Mutating a nanobody against a GNAT family N-acetyltransferase

The target was a GNAT family N-acetyltransferase from Paenibacillaceae.

Target sequence: MNVTDLVRHARLVQVTRETLPEVHAMWLEAADWMKSQGINQWIASQLTLEAVDYCYSIGYMFIAKSDGESIGTFFLVKAEPDLWGDEGNQADCAYLHRLVVKRAYAGLGLGYRLLDLAAERLREQNLQVFRLDCMADSPKLNELYRKAGFTFRRRVDGDGWSANLYEKPLN

Starting nanobody, numbered sequentially along the chain: QVQLQESGGGLVQPGGSLRLSCAASGFTYPIHEMRWYRQAPGEEREFVAFIRGASGETNYADSVKGRFTISRDNGKNTLYLQMNSLKPEDTAVYFCVAFVNPGSASWGQGTQVTVSS

Backbone model:
């Protein structure tokens, strides 16, 4: 499979209740891989079908496909006040969570492609600001977002965790 | 890691009241939403009520609207369910759940509520 064709052919399919188990499987694969790498971010026992259904009920979930193959997933919400405070209720913003590229397709720049596809979808909805976050101590994710054109806003700390908040204009 | 502990269940007569509590501890991320679910023997778990973290917005299953009130203690991460005008059909094990990072859920062990004359 040509890497250029894989990236070029990637498109979003909006998740339905029928396809929620596929998203769930991708979350569990990502959590298992992170555990094998010593990354204590995603806890598999907390990634239940109820958690996937909760995300489905509050936002918009997508599976990225290329040439009929599912290659990743992400989840978008239009409000995030628990992490962003009052800014998280601004009407023209969207927040990306649970970005996954399947391990079989890792290392091919698909993370950037999925972010571009998400941004394209958000522009179609006339949204103005694209936001996300990651653990402050995750060098690969922080680098990915900076290289994808996101600007650091601030760090939020809690007991045993930290998050760097990022945003990018959509115009 | 997040731990949830329910309490306040028991035996009560029809028309009576109970207040359930759920103490949450060990947070590693902001709580986005907390919910009560219930499950009667031989039945599927059913949604009862939710309360959102930052906004405090609440919602209820139709079967409990006007009788049950979900709330939380400011600053203690304790969830409550005030149950009034209880009916035999409210008999169930009641569970609390916290949705901590979008897509992560932690469940309590449940507390039994029995409504019987």
């Amino acid at each position: 499979m040509n890497v250029t064709d894989l990236v070029r052919h990637a498109r979003l399919v909006q998740v339905t209740r029928e396809t929620l188990p596929e998203v769930h499987a991708m979350w569990l694969e990502a959590a298992d891989w992170m555990k094998s790498q010593g990354i204590n971010q995603w806890i598999a026992s907390q990634l239940t079908l109820e958690a996937v259904d909760y995300c489905y009920s509050i936002g918009y979930m997508f599976i990225a496909k290329s040439d009929g193959e599912s290659i990743g997933t992400f989840f978008l919400v239009k409000a995030e006040p628990d992490l962003w405070g009052d800014e998280g209720n601004q009407a023209d913003c969207a927040y990306l969570h649970r970005l996954v590229v399947k391990r079989a397709y890792a290392g091919l720049g698909l993370g950037y492609r999925l972010l571009d596809l998400a941004a394209e979808r958000l522009r179609e909805q006339n949204l103005q600001v694209f936001r996300l976050d990651c653990m402050a101590d995750s060098p690969k994710l922080n680098e990915l977002y900076r290289k994808a054109g996101f600007t650091f806003r601030r760090r939020v700390d809690g007991d045993g965790w930290s998050a760097n908040l990022y945003e990018k204009p959509l115009n | 890691q997040v731990q949830l502990q329910e309490s306040g269940g028991g035996l009560v007569q029809p028309g009576g009241s109970l207040r359930l509590s759920c103490a949450a501890s060990g947070f590693t991320y902001p709580i986005h939403e907390m919910r009560w679910y219930r499950q009667a023997p031989g039945e599927e778990r059913e949604f009862v009520a939710f309360i959102r973290g930052a906004s405090g917005e609440t919602n209820y299953a139709d079967s409990v609207k006007g009788r049950f009130t979900i709330s939380r203690d400011n600053g203690k991460n304790t969830l409550y369910l005030q149950m009034n005008s209880l009916k035999p059909e409210d008999t169930a094990v009641y569970f609390c759940v916290a949705f901590v990072n979008p897509g992560s859920a932690s469940w309590g062990q449940g507390t039994q509520v029995t409504v019987s004359s």

All structures and outcomes here were computed, and reflect predicted interface quality without support from any experiment.

Design 1 made the CDR1 mutation H32T and was about level with the starting sequence by the score. The binder's His32 had hydrogen-bonded to target Glu80, whereas threonine bonded to target Tyr54 and rested against Asp82. One polar contact apparently substituted for another, and the starting sequence remained the parent.

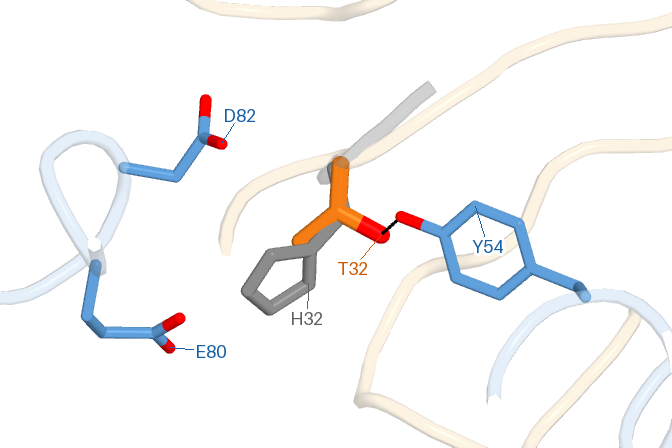
H32T near target Tyr54, Glu80 and Asp82, with the old side chain gray, the new one orange and target residues blue. Here and below, any dashes link polar atoms that lie close in one sampled model; the description keeps to bonds found in a majority of the models.

Design 2, with A105Y and S106T in CDR3, was far inferior by the score. Both original residues had hydrogen-bonded to target Gln46, Ala105 doing so backbone to backbone. The mutant could not be placed reliably, so either the bulky ring or the branched threonine may have disturbed this attachment.

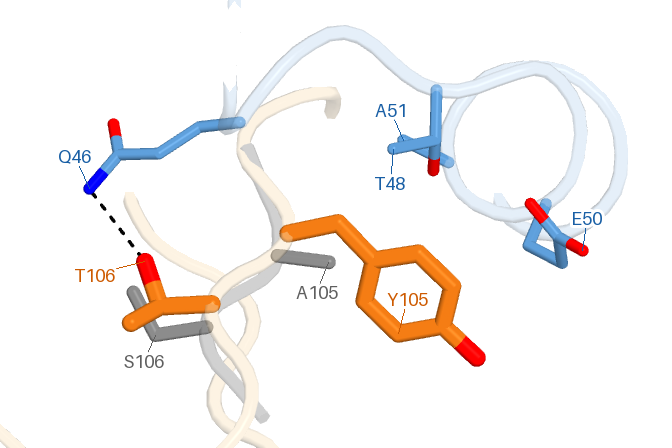
A105Y and S106T beside target Gln46, Thr48, Glu50 and Ala51.

Design 3 paired G103S with S104R in CDR3 and was also far inferior. The binder's Gly103 had lightly brushed target Trp27, Gln46, Leu47, Ala51, Cys55 and Arg98, while Ser104 had hydrogen-bonded to that arginine. No dependable complex emerged. Serine may have crowded the glycine's site, or the new arginine may have been repelled by the target's.

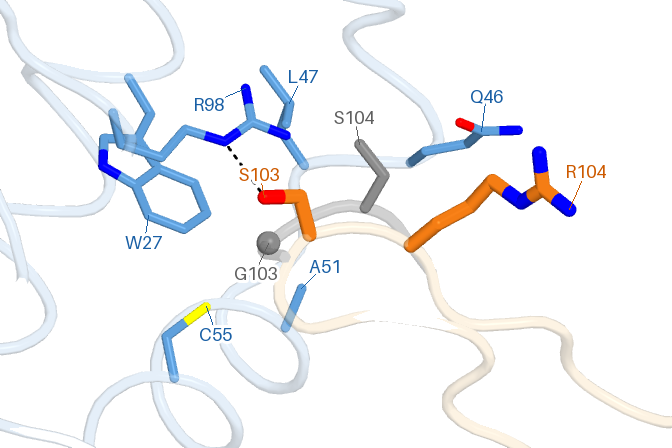
G103S and S104R among target Trp27, Gln46, Leu47 and Arg98.

Design 4 combined Y29L in CDR1, R52Y in CDR2 and G103N, and proved far inferior. The binder's Tyr29 had lain against target Trp161, and Arg52 had only grazed target Ile58. Asparagine might not fit the enclosed glycine site, but with three mutations and an uncertain placement, the cause stayed open.

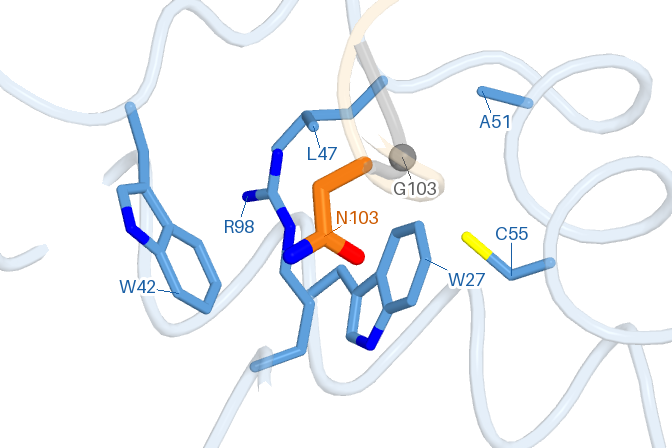
G103N, overlaid on the parent's pose, near target Trp27, Trp42, Leu47 and Arg98.

Design 5 coupled G103N with S104D and was far inferior to the parent sequence. Aspartate could in principle pair with target Arg98, the serine's former partner, yet no credible arrangement was found. Any benefit from the charge may have been outweighed by replacing the glycine.

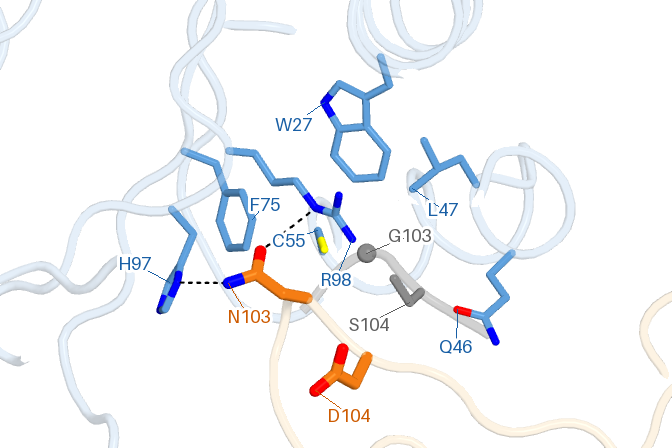
G103N and S104D near target Trp27, Phe75, His97 and Arg98.

In design 6, R35L in CDR1 and F99I in CDR3 gave a far inferior score. The binder's Arg35 had just reached target Tyr54 and Ser57, while Phe99 had packed against Ala51 and Tyr54 on the same helix. The mutant's position was unresolved. Losing the broad aromatic face was a plausible, though unisolated, cause.

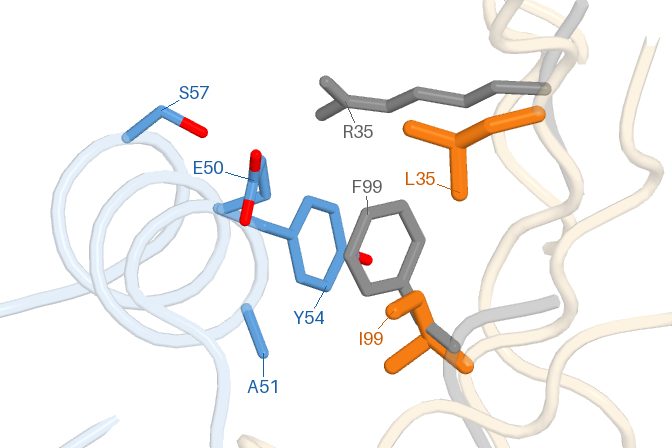
R35L and F99I facing target Glu50, Ala51, Tyr54 and Ser57.

Design 7 introduced P30M in CDR1 and G103V, and was inferior by the score. The binder's Pro30 had rested on target Asp82 and Trp161. Again the complex was uncertain: methionine may have loosened a loop that proline held rigid, or valine may have overfilled the glycine's space.

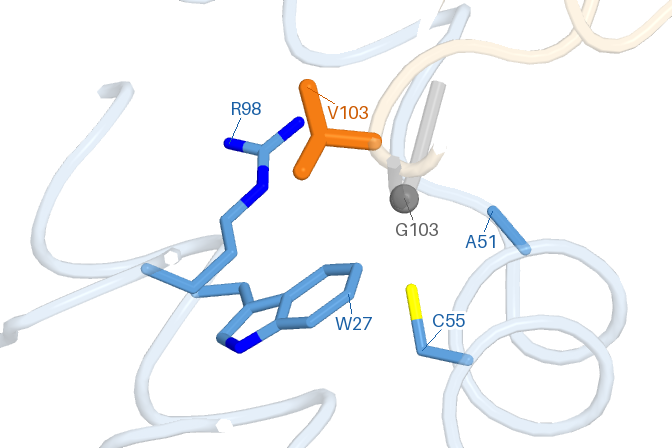
G103V near target Trp27, Ala51, Cys55 and Arg98.

Design 8, carrying F27L in CDR1 and A105L, was superior and became the parent sequence. The binder's Leu105 kept the backbone bond to target Gln46 and added packing against Glu50 and Ala51, while position 27 stayed marginal, skimming target Asp159 and now Trp161. Elsewhere, binder Tyr29 reached target Leu83 and Asp133, and binder Glu33 bonded to target Tyr54, though Phe99 and Trp107 each lost some packing. Leucine's greater coverage of the helix probably helped, but neither mutation was tested alone.

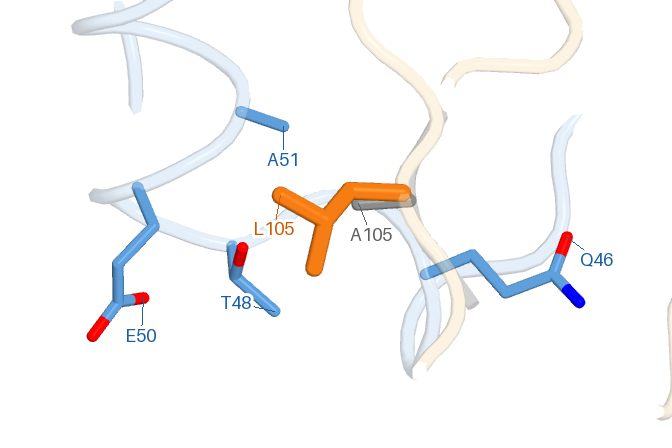
A105L beside target Gln46, Thr48, Glu50 and Ala51.

Design 9 made P102Y and G103P in CDR3 and was inferior to this new parent. The binder's Pro102 had packed on target Phe75 and His97. Tyrosine extended this to Ile58, Val77 and Glu80, hydrogen-bonding to the last. The new Pro103 pressed on target Trp27, Ala51 and Cys55, and binder Ser104 lost its bond to target Arg98 as Asn101 gained one. The added contacts did not explain the decline, though proline may have strained the loop.

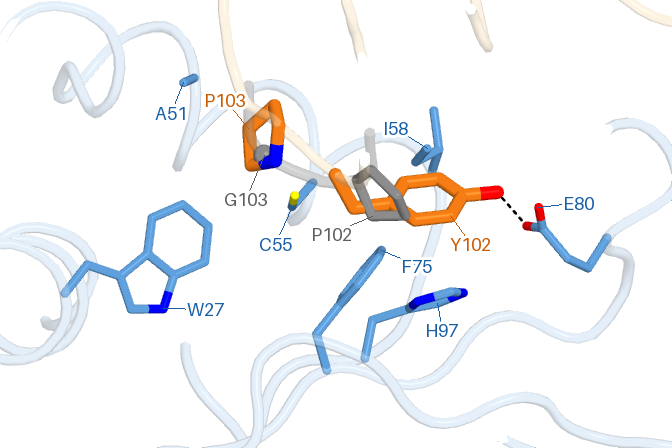
P102Y and G103P among target Trp27, Cys55, Phe75, Glu80 and His97.

Design 10, the single mutation Y29G, was superior by the score and was carried forward. Tyrosine had packed on target Leu83 and Asp133 and hydrogen-bonded to the latter. Glycine gave these up for a backbone hydrogen bond to target Trp161. Binder Asn101 also replaced Pro102 in bonding to target Arg98, and binder Glu33 lost its bond to target Tyr54. Removing the side chain presumably let the CDR1 backbone settle against the tryptophan.

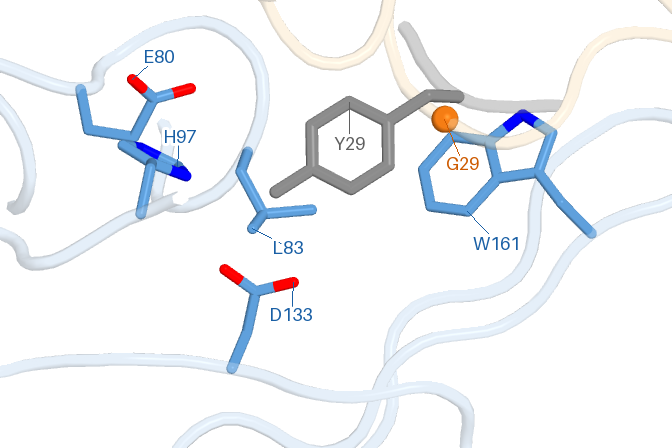
Y29G near target Leu83, Asp133 and Trp161.

Design 11 brought together E33D, R35F and P102K. It was superior and became the parent. The binder's shorter Asp33 added a hydrogen bond to its packing on target Tyr54, and Phe35 packed on that ring, which arginine had scarcely met. Lys102 lay along target Ile58, Phe75, Val77 and His97 and formed a salt bridge with Glu80. Lysine's hydrocarbon stem and charged tip seemed suited to a nonpolar patch edged by an acid. Binder His32 meanwhile switched from target Glu80 to Asp82. No one mutation could be given the credit.

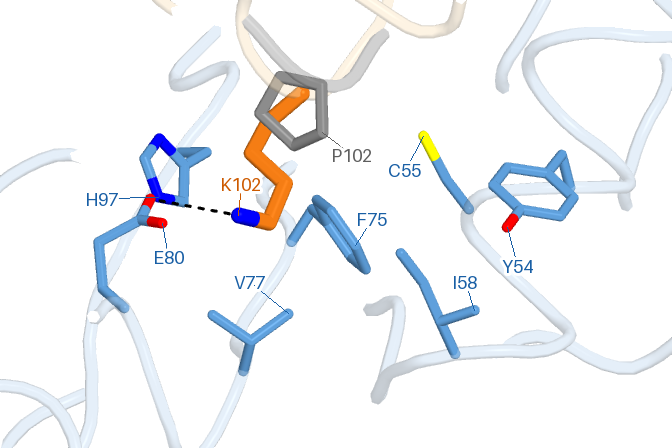
P102K among target Ile58, Phe75, Val77, Glu80 and His97.

With G29T alone, design 12 was far inferior by the score. Threonine lost the glycine's backbone bond to target Trp161, which passed to binder Thr28, and the binder's Gln1 and Val2 lost their contacts with target Ile43 and Gln46. Even a modest side chain here seemed to shift the binder's seating.

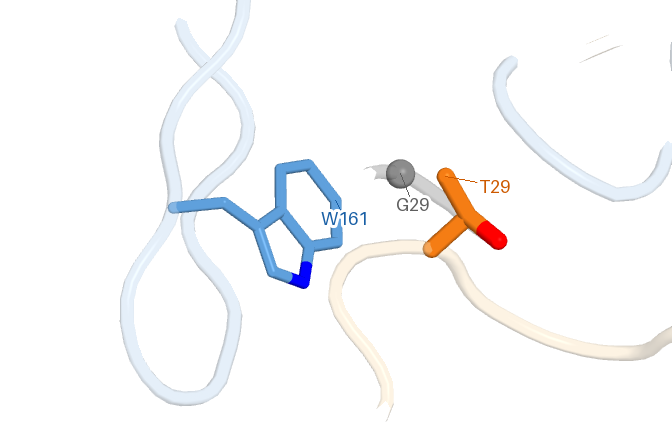
G29T beside target Trp161.

Design 13 made T28S in CDR1 and was roughly equivalent to the parent, which was kept. Both residues only skirted target Gln41 and Trp161, so the missing methyl group apparently mattered little.

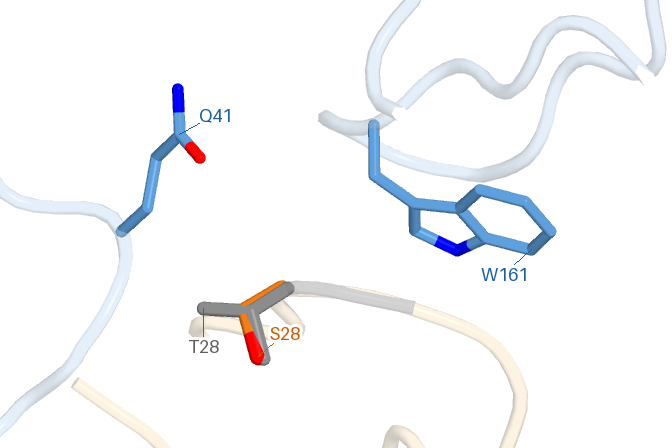
T28S near target Gln41 and Trp161.

Design 14, with P30W and L105N, was far inferior. The binder's Pro30 had fitted against target Asp82, Leu83 and Trp161, and Leu105 against target Glu50 and Ala51. No trustworthy placement remained. Tryptophan may have been too large, or asparagine too polar to replace leucine.

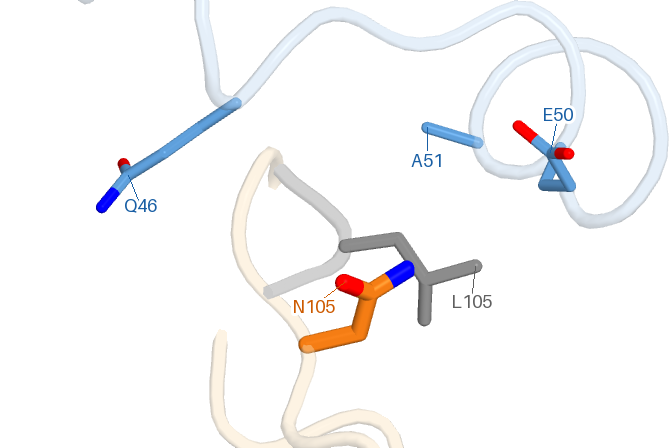
L105N beside target Gln46, Glu50 and Ala51.

Design 15 restored three starting residues through G29Y, D33E and F35R, and its score was far inferior. The binder's Tyr29 returned to target Leu83 and Asp133 at the expense of the Trp161 backbone bond. Glu33 and Arg35 kept their predecessors' contacts with target Tyr54, but binder Phe99 lost its packing on target Cys55 and Ile58. Lys102 was still present, so it could not sustain the score without the reverted residues.

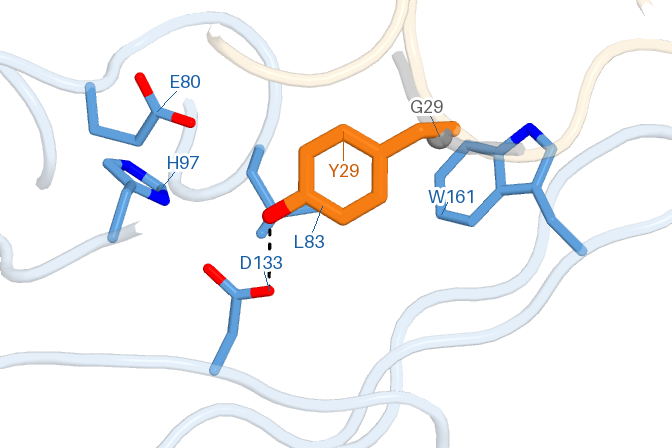
G29Y near target Leu83, Asp133 and Trp161.

Design 16 combined P30Y with H32T and was inferior. The binder's Tyr30 kept proline's partners and added a hydrogen bond to target Glu80, while Thr32 only packed on target Asp82, to which histidine had bonded. Losing that bond or proline's rigidity may have outweighed the gain.

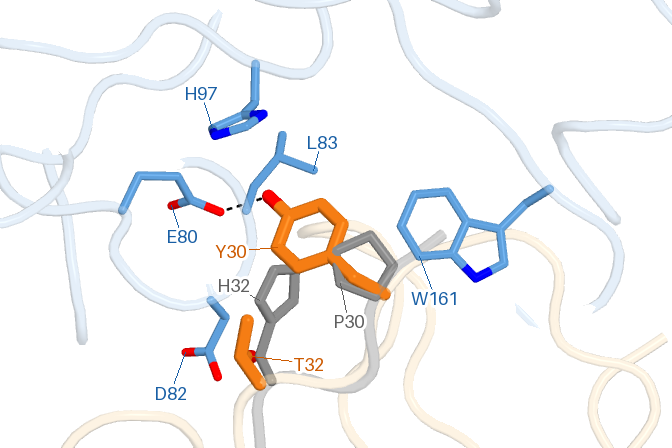
P30Y and H32T near target Glu80, Asp82, Leu83 and Trp161.

Design 17 made F50I in CDR2 and L105V, and was inferior by the score. Binder position 50 remained at the fringe of target Tyr54. Val105 kept the bond to target Gln46 and the packing on Ala51 but no longer reached Glu50, suggesting that it was too short. Binder Arg52 gained a bond to target Tyr54, while Ala54 lost packing on target Asp82.

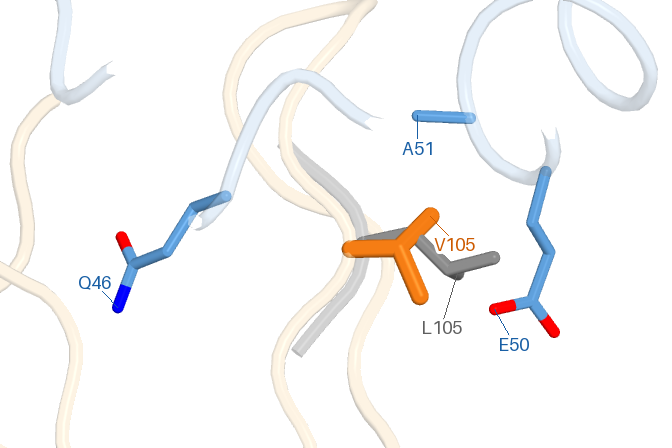
L105V beside target Gln46, Glu50 and Ala51.

The best sequence overall was design 11, which carried F27L, Y29G, E33D, R35F, P102K and A105L. It was far superior to the start by the score, and its interface was predicted with confidence.

Final nanobody: QVQLQESGGGLVQPGGSLRLSCAASGLTGPIHDMFWYRQAPGEEREFVAFIRGASGETNYADSVKGRFTISRDNGKNTLYLQMNSLKPEDTAVYFCVAFVNKGSLSWGQGTQVTVSS

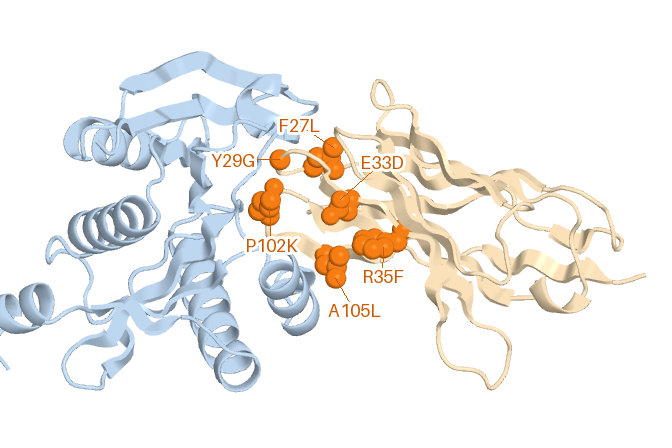
The final complex, with the target pale blue, the binder pale orange and the mutated side chains as orange spheres.

In CDR1, the predictions favored glycine at binder position 29, whose backbone bonded to target Trp161. This was the one preference established by single mutations. Beside it they favored Pro30 against target Asp82, Leu83 and Trp161, with His32 and the backbone of CDR2 Ala54 bonding to Asp82. Around target Tyr54 they favored a short hydrogen-bond acceptor at binder position 33 and aromatic rings at 35 and 99.

In CDR3, they favored a long, positively charged residue at 102, crossing the target's nonpolar patch to Glu80, and leucine at 105 over target Glu50 and Ala51. Backbone bonds to target Arg98 and Gln46, with Ser106 also bonding to Gln46, held this loop in the model. The predictions argued against tyrosine or threonine at binder position 29 and, less firmly because other mutations always came along, against replacing Gly103 or Pro30, or putting tyrosine, asparagine or valine at 105.